User: This site is largely hydrophobic, with charged and polar groups around it, so a binder has to cover greasy surface without stranding those groups. What does that take on this polyketide cyclase from a Novosphingobium species?

Target: MGESNVQLSSFLRFAAPLAMLGCALGGAPAAGSAPAAVAQRDGSVRVAMRDFVTRVYTDRNPVVAYDRYAAKSLLDPTTGRSTERATAAAMVERFVHMPGSVFDVKNLLVDGDLAVVHYYGAFDPKKPGADVAEFFRWKNGRIVEHWAILQVRQDTKSAVP

Starting minibinder: MNEADLTPAQRQALIDAPPRYMTVRYNTLVLQSLGTPEQKRKARRLDREFLAAIDNPDLTKEERDAISDRYIAKLDAVEAE

A model of the two together, with the target as the first chain:
């Protein structure tokens, strides 16, 4: 019955903006989302995921990335909450444009329909950064599920003076 | 759906809330990860209070920002302890 059971669960729910936004908007989960139009039906998950990651974190343009690759509703399976695509994209847009933010992509892993991007993120120059693993489940050329695991780094000086 | 299809209210809510909202959530997580047991307890309480305060779709941008700024200040005070 250690602290790990309670705090690990809460820690994992800090996750990507999608989970937090769902609470703030109070929206009901979208019923059985269907992709509006599948831009790429036969593309490799790896190829699509690499382009998605580049657009979001390298180009800092998540609106285009989500429009091209996200389903109309994205489920966070760790909370059971869903977020509309446009809402999710707008949250990530502000996130990647926080002044001084860093997104240093370390690993991109794909196994079947599940993709994981691991990056080091710094979001406030006066706070420690974190390692983030963001999970994306693909279906019919679109992301249908998204969640994240995050661990704050313990002992790093700010990357900015 | 693309940005051109958002209602004005939806667009304003998305533009105005996320940065300060995200700052509160991240700073809470830093305290929960690295704080003393007292700091962790206070951060959990403040996070619950913040989420309850912001859980209102009728809040204006100014109201959301004011709530967020208040909780950023409360979290900074906890961190300084």
């Amino acid at each position: 019955m250690g602290e790990s059971n309670v705090q690990l669960s809460s820690f994992l729910r800090f996750a990507a903006p999608l989970a937090m936004l769902g609470c703030a908007l109070g929206g009901a989960p979208a019923a059985g989302s269907a992709p509006a139009a599948v831009a790429q039906r036969d593309g490799s998950v790896r190829v699509a995921m690499r382009d998605f990651v580049t657009r979001v974190y390298t180009d800092r343009n998540p609106v285009v990335a989500y429009d091209r690759y996200a389903a109309k509703s994205l489920l966070d399976p760790t909370t059971g909450r869903s977020t509309e695509r446009a809402t999710a994209a707008a949250m990530v847009e502000r996130f990647v444009h926080m002044p001084g933010s860093v997104f240093d992509v370390k690993n991109l892993l794909v196994d079947g329909d599940l993709a994981v991007v691991h990056y080091y993120g710094a979001f406030d120059p006066k706070k420690p950064g974190a390692d983030v693993a963001e999970f994306f489940r693909w279906k019919n050329g679109r992301i249908v599920e998204h969640w994240a695991i995050l661990q704050v780094r313990q002992d790093t000086k700010s990357a900015v003076p | 759906m693309n940005e051109a299809d958002l209602t004005p209210a939806q667009r304003q809510a998305l533009i105005d809330a996320p940065p300060r909202y995200m700052t509160v959530r991240y700073n809470t997580l830093v305290l929960q990860s690295l704080g003393t047991p007292e700091q962790k307890r206070k951060a959990r309480r403040l996070d619950r209070e913040f989420l309850a305060a912001i859980d209102n779709p009728d809040l204006t941008k100014e109201e959301r920002d004011a709530i967020s700024d208040r909780y950023i200040a409360k979290l900074d005070a906890v961190e300084a302890e």

Reply: We can follow it change by change, comparing each mutant with the baseline, the best design so far. All structures and effects here come from computation, not measurement.

User: Binder Val30, in the first helix, rests on target Pro128. What's the binding outcome of V30F?

Reply: A large predicted reduction. No reliable bound arrangement emerges, perhaps because the ring is too bulky to fit against that loop.

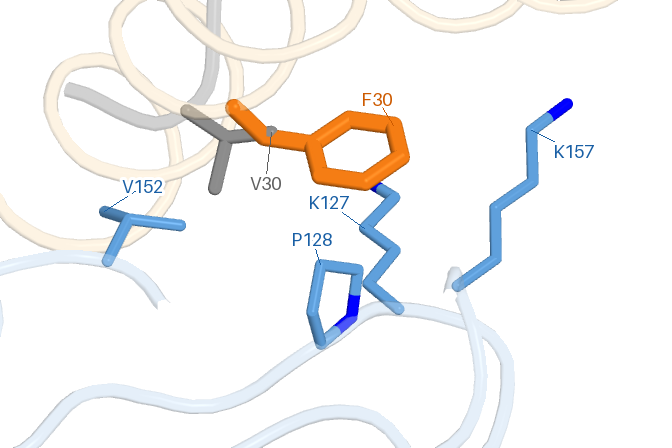
V30F near target Pro128 and Val152, with the old side chain gray, the new one orange and target residues blue. Only one of the repeated predictions is pictured each time, with dashes for its possible hydrogen bonds; the text counts only contacts that most of the models share.

User: Nearby, binder Tyr26 lies against target Phe14 and Phe123 and hydrogen-bonds to the backbone of Pro128 and Gly129. Does Y26F bind better or worse?

Reply: Far worse, by prediction, with no dependable placement. Phenylalanine lacks only the hydroxyl, so those backbone bonds probably anchor the helix.

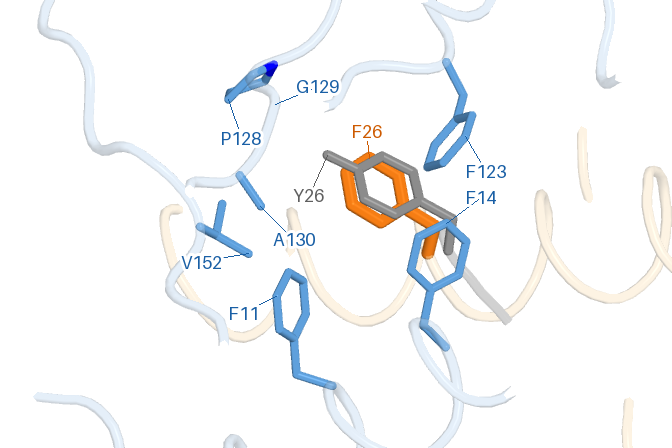
Y26F among target Phe14, Phe123, Pro128 and Gly129.

User: Binder Glu79, in the third helix, forms a salt bridge with target Lys127. Does E79D gain or lose affinity?

Reply: Neither; predicted affinity is about unchanged. The binder shifts, but the shorter acid still reaches Lys127.

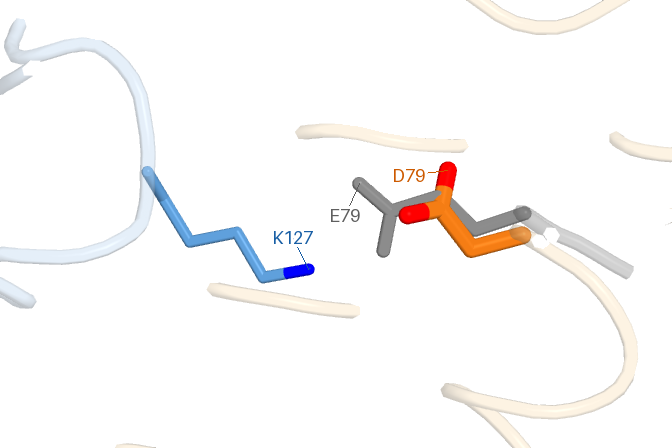
E79D beside target Lys127.

User: Binder Ala43, in the second helix, has no lasting target contact. What does A43V do?

Reply: It brings no meaningful shift in predicted binding. The binder moves, but valine also stays clear of the target.

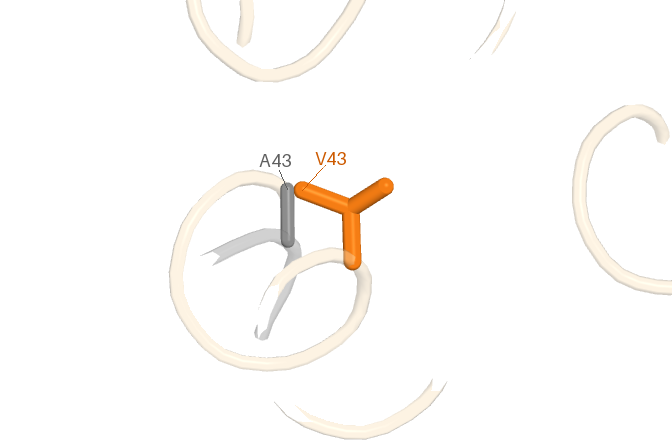
A43V, with no target residue close enough to draw.

User: Does E79L, at the acid paired with target Lys127, bind better or worse?

Reply: Worse in the model, and its placement is uncertain. Since aspartate is tolerated, the negative charge probably matters more than side-chain length.

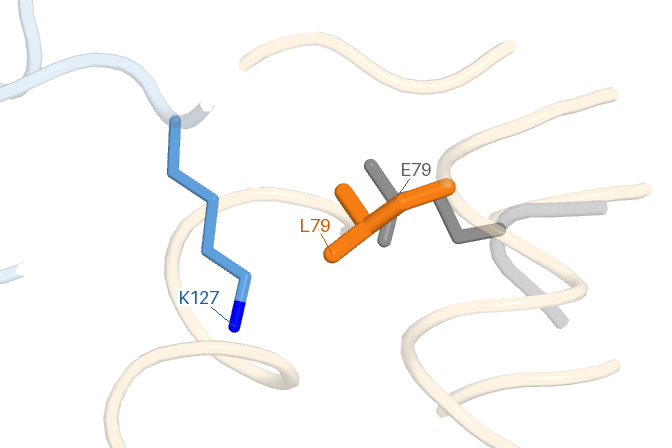
E79L beside target Lys127.

User: Binder Arg25, in the first helix, leans on target Phe14. Does R25M gain or lose affinity?

Reply: It gains predicted affinity and becomes the baseline. Methionine touches target Phe14 and Arg13, and as the binder shifts, its Asp47 pairs with Arg13, though its Tyr26 loses the Gly129 bond. Removing a positive charge near Arg13 while keeping a greasy chain plausibly helps.

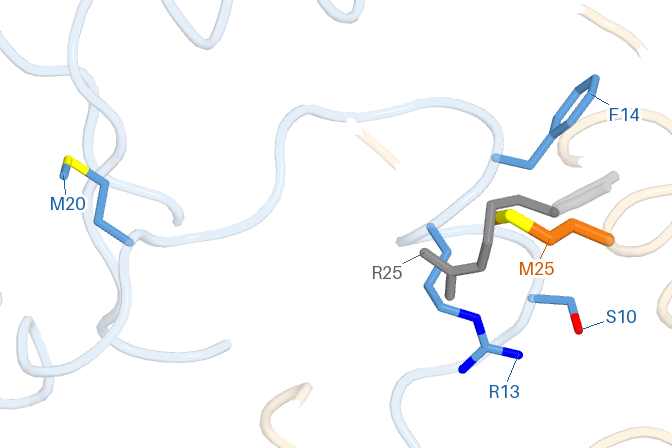
R25M near target Arg13 and Phe14.

User: Binder Arg20, on the same helix, has no persistent target contact. What's the outcome of R20K?

Reply: A predicted improvement, so it joins R25M in the baseline. Lysine doesn't engage the target either. Binder Met22 regains a contact with target Pro17 while binder Leu14 leaves target Met91, which doesn't clearly explain the gain.

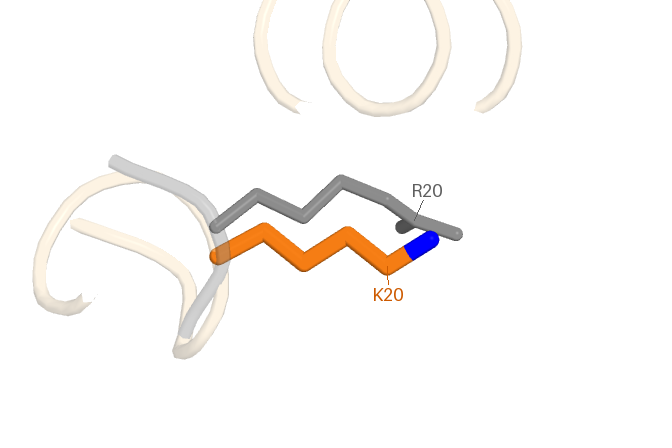
R20K, with no target residue near enough to show.

User: Binder Pro18, also in that helix, makes no regular target contact. Is P18A better or worse?

Reply: Better, as modelled, and it is carried forward too. Alanine only grazes target Met20, Met91 and Arg94, but the binder resettles, and its Glu3 now hydrogen-bonds to target Thr87 and the backbone of Glu84. Replacing proline may let the helix adopt a more suitable shape.

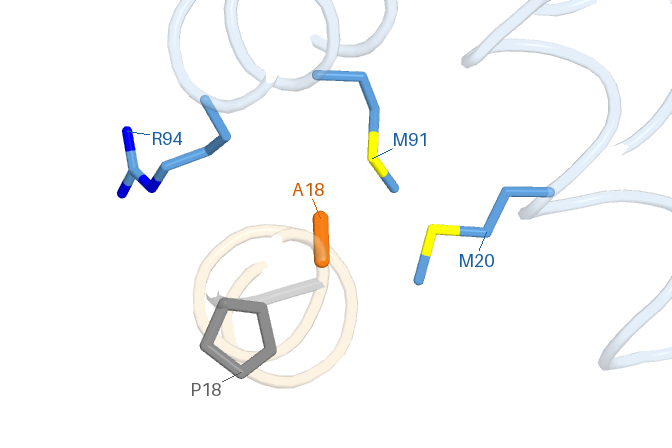
P18A near target Met20, Met91 and Arg94.

User: Binder Glu3, in the opening loop, makes those bonds and also lies against target Thr83. Does E3K gain or lose affinity?

Reply: It loses predicted affinity. The binder shifts and lysine merely brushes target Cys23. The likely cost is the lost hydrogen bonds, which lysine's side chain cannot accept.

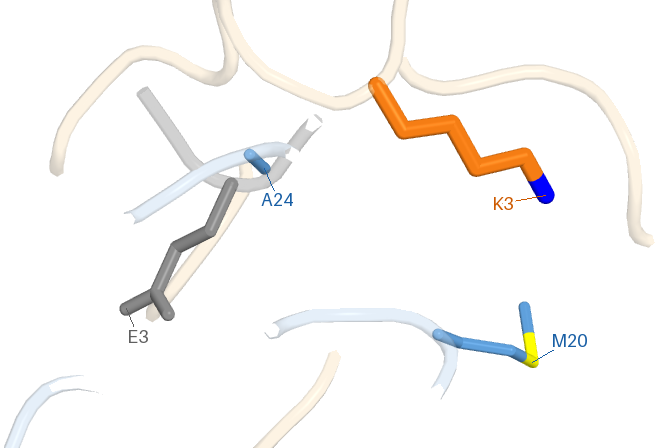
E3K near target Met20 and Ala24, with the old binder overlaid on the new pose.

User: What's the outcome of E3R, at that same contact with target Thr83, Glu84 and Thr87?

Reply: A large computed reduction. Arginine ends up against target Val63, and binder Asp16 loses its salt bridge with target Arg94. Without the glutamate, this end of the binder seems to slip.

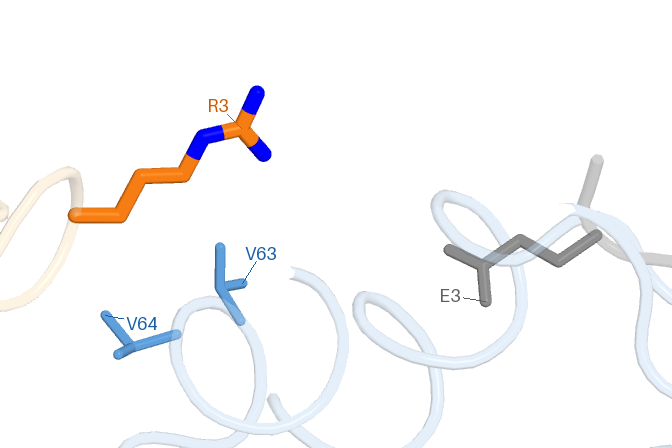
E3R near target Val63 and Val64, with the old binder overlaid on the new pose.

User: Binder Met22, in the first helix, sits against target Phe95 and Met98. Is M22L better or worse?

Reply: Neither; predicted binding looks about equal. Leucine keeps both contacts and adds target Phe14, suggesting that either hydrophobic chain suits this patch.

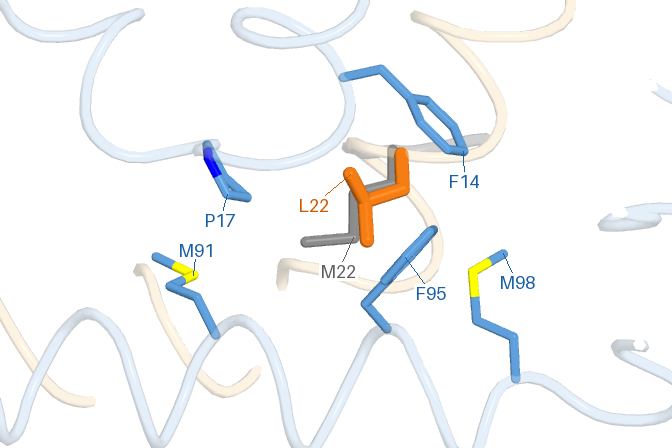
M22L among target Phe14, Phe95 and Met98.

User: Binder Asp16, on that helix, pairs with target Arg94. Does D16T gain or lose affinity?

Reply: It loses a great deal of predicted affinity. Threonine scarcely reaches Arg94, and binder Glu3 loses its hydrogen bonds as the binder moves. The salt bridge probably helps position this whole end.

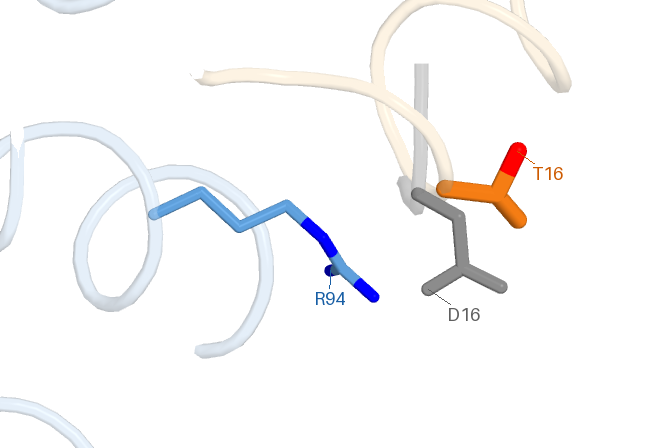
D16T beside target Arg94.

User: Back at binder Glu3, bonded to target Glu84 and Thr87, what does E3P do?

Reply: It sharply reduces predicted binding. Proline finds no stable contact, and the bridge from binder Asp16 to target Arg94 breaks. The loss therefore doesn't seem to require a positive charge here.

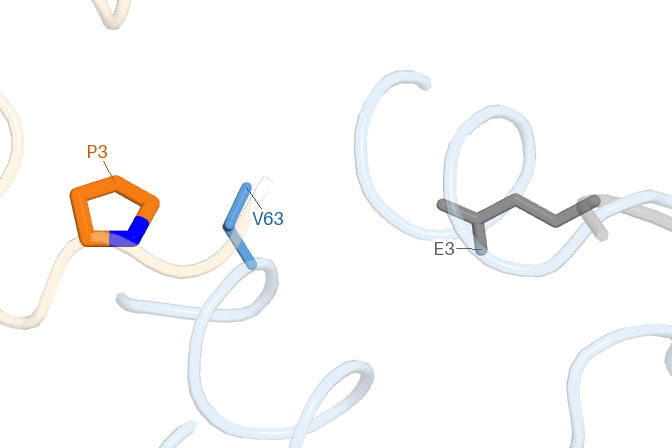
E3P near target Val63, with the old binder overlaid on the new pose.

User: Binder Tyr21, in the first helix, touches target Met20. Is Y21Q better or worse?

Reply: About equal in the prediction. The binder shifts and glutamine meets target Leu12 instead, so the ring appears dispensable.

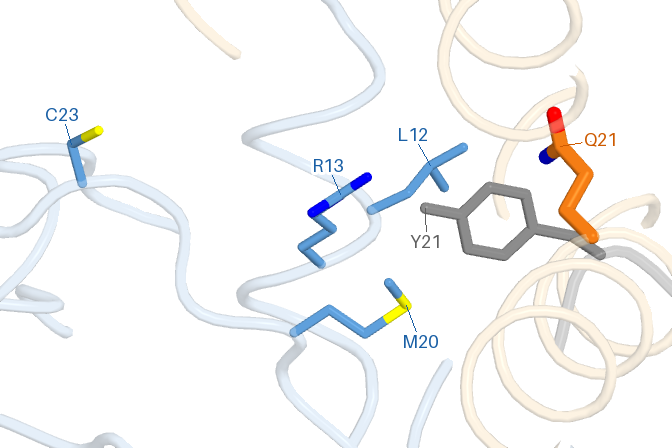
Y21Q near target Leu12 and Met20.

User: Does E3Y, replacing the binder glutamate beside target Thr83, Glu84 and Thr87, gain or lose affinity?

Reply: It loses heavily, by prediction. Tyrosine lands on target Arg60 and His97, and the Arg94 salt bridge goes again. Like the other replacements here, it apparently cannot reproduce the glutamate's hydrogen bonds.

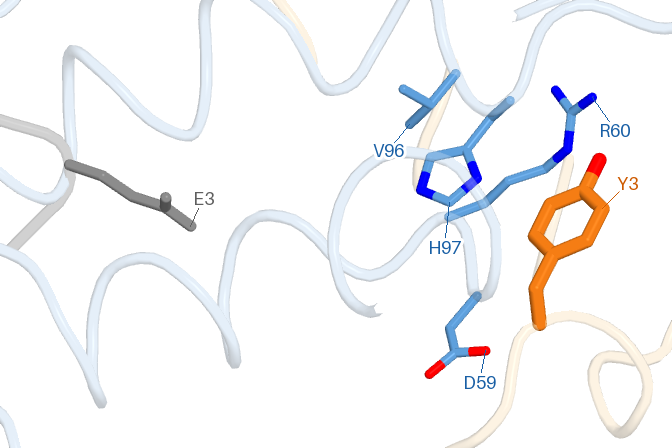
E3Y near target Arg60 and His97, with the old binder overlaid on the new pose.

User: Binder Ile15, in the first helix, nestles against target Thr87, Ala90 and Arg94. What's the outcome of I15A?

Reply: A large predicted reduction. Alanine only skims Arg94, the binder moves, and its Glu3 bonds disappear. Isoleucine's bulk probably seats it against this target helix.

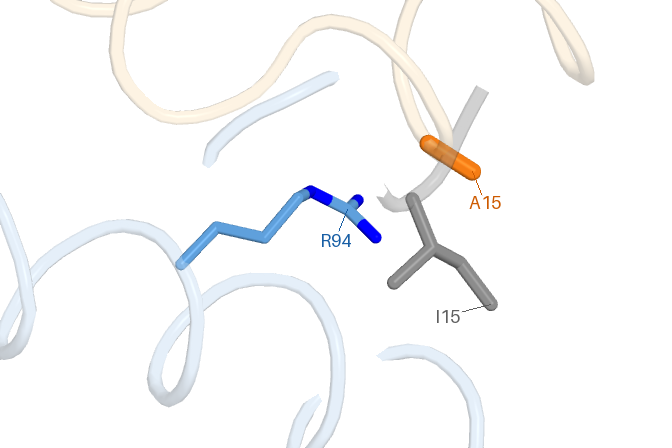
I15A near target Arg94, with the old binder overlaid on the new pose.

User: Which design is best overall?

Reply: P18A/R20K/R25M, which has a confidently modelled interface and is predicted to bind far better than the start.

Final sequence: MNEADLTPAQRQALIDAAPKYMTVMYNTLVLQSLGTPEQKRKARRLDREFLAAIDNPDLTKEERDAISDRYIAKLDAVEAE

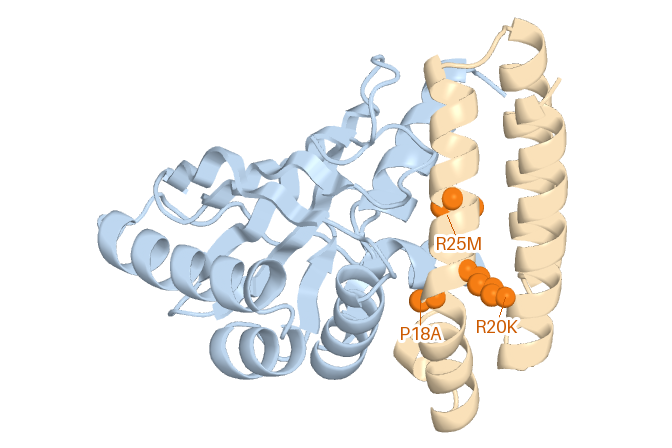
The final complex, with the target pale blue, the binder pale orange and changed side chains as orange spheres.

User: So what does this target want from a binder?

Reply: The predictions favor a hydrophobic helix face held by polar anchors. On the binder, that means Ile15 against target Thr87 and Ala90, methionine or leucine at 22 against target Phe95 and Met98, and methionine rather than arginine at 25 near target Arg13 and Phe14. Position 26 needs tyrosine's hydroxyl for the target's loop backbone, and 30 suits a compact valine.

They also favor binder acids: Glu3 for target Thr87 and the Glu84 backbone, Asp16 for target Arg94, and either acid at 79 for target Lys127. Alanine at 18 and lysine at 20 help for less certain reasons, while 21 and 43 tolerate the changes tried. Avoid removing those acids or the hydroxyl, shrinking Ile15, or putting a bulky ring at 30.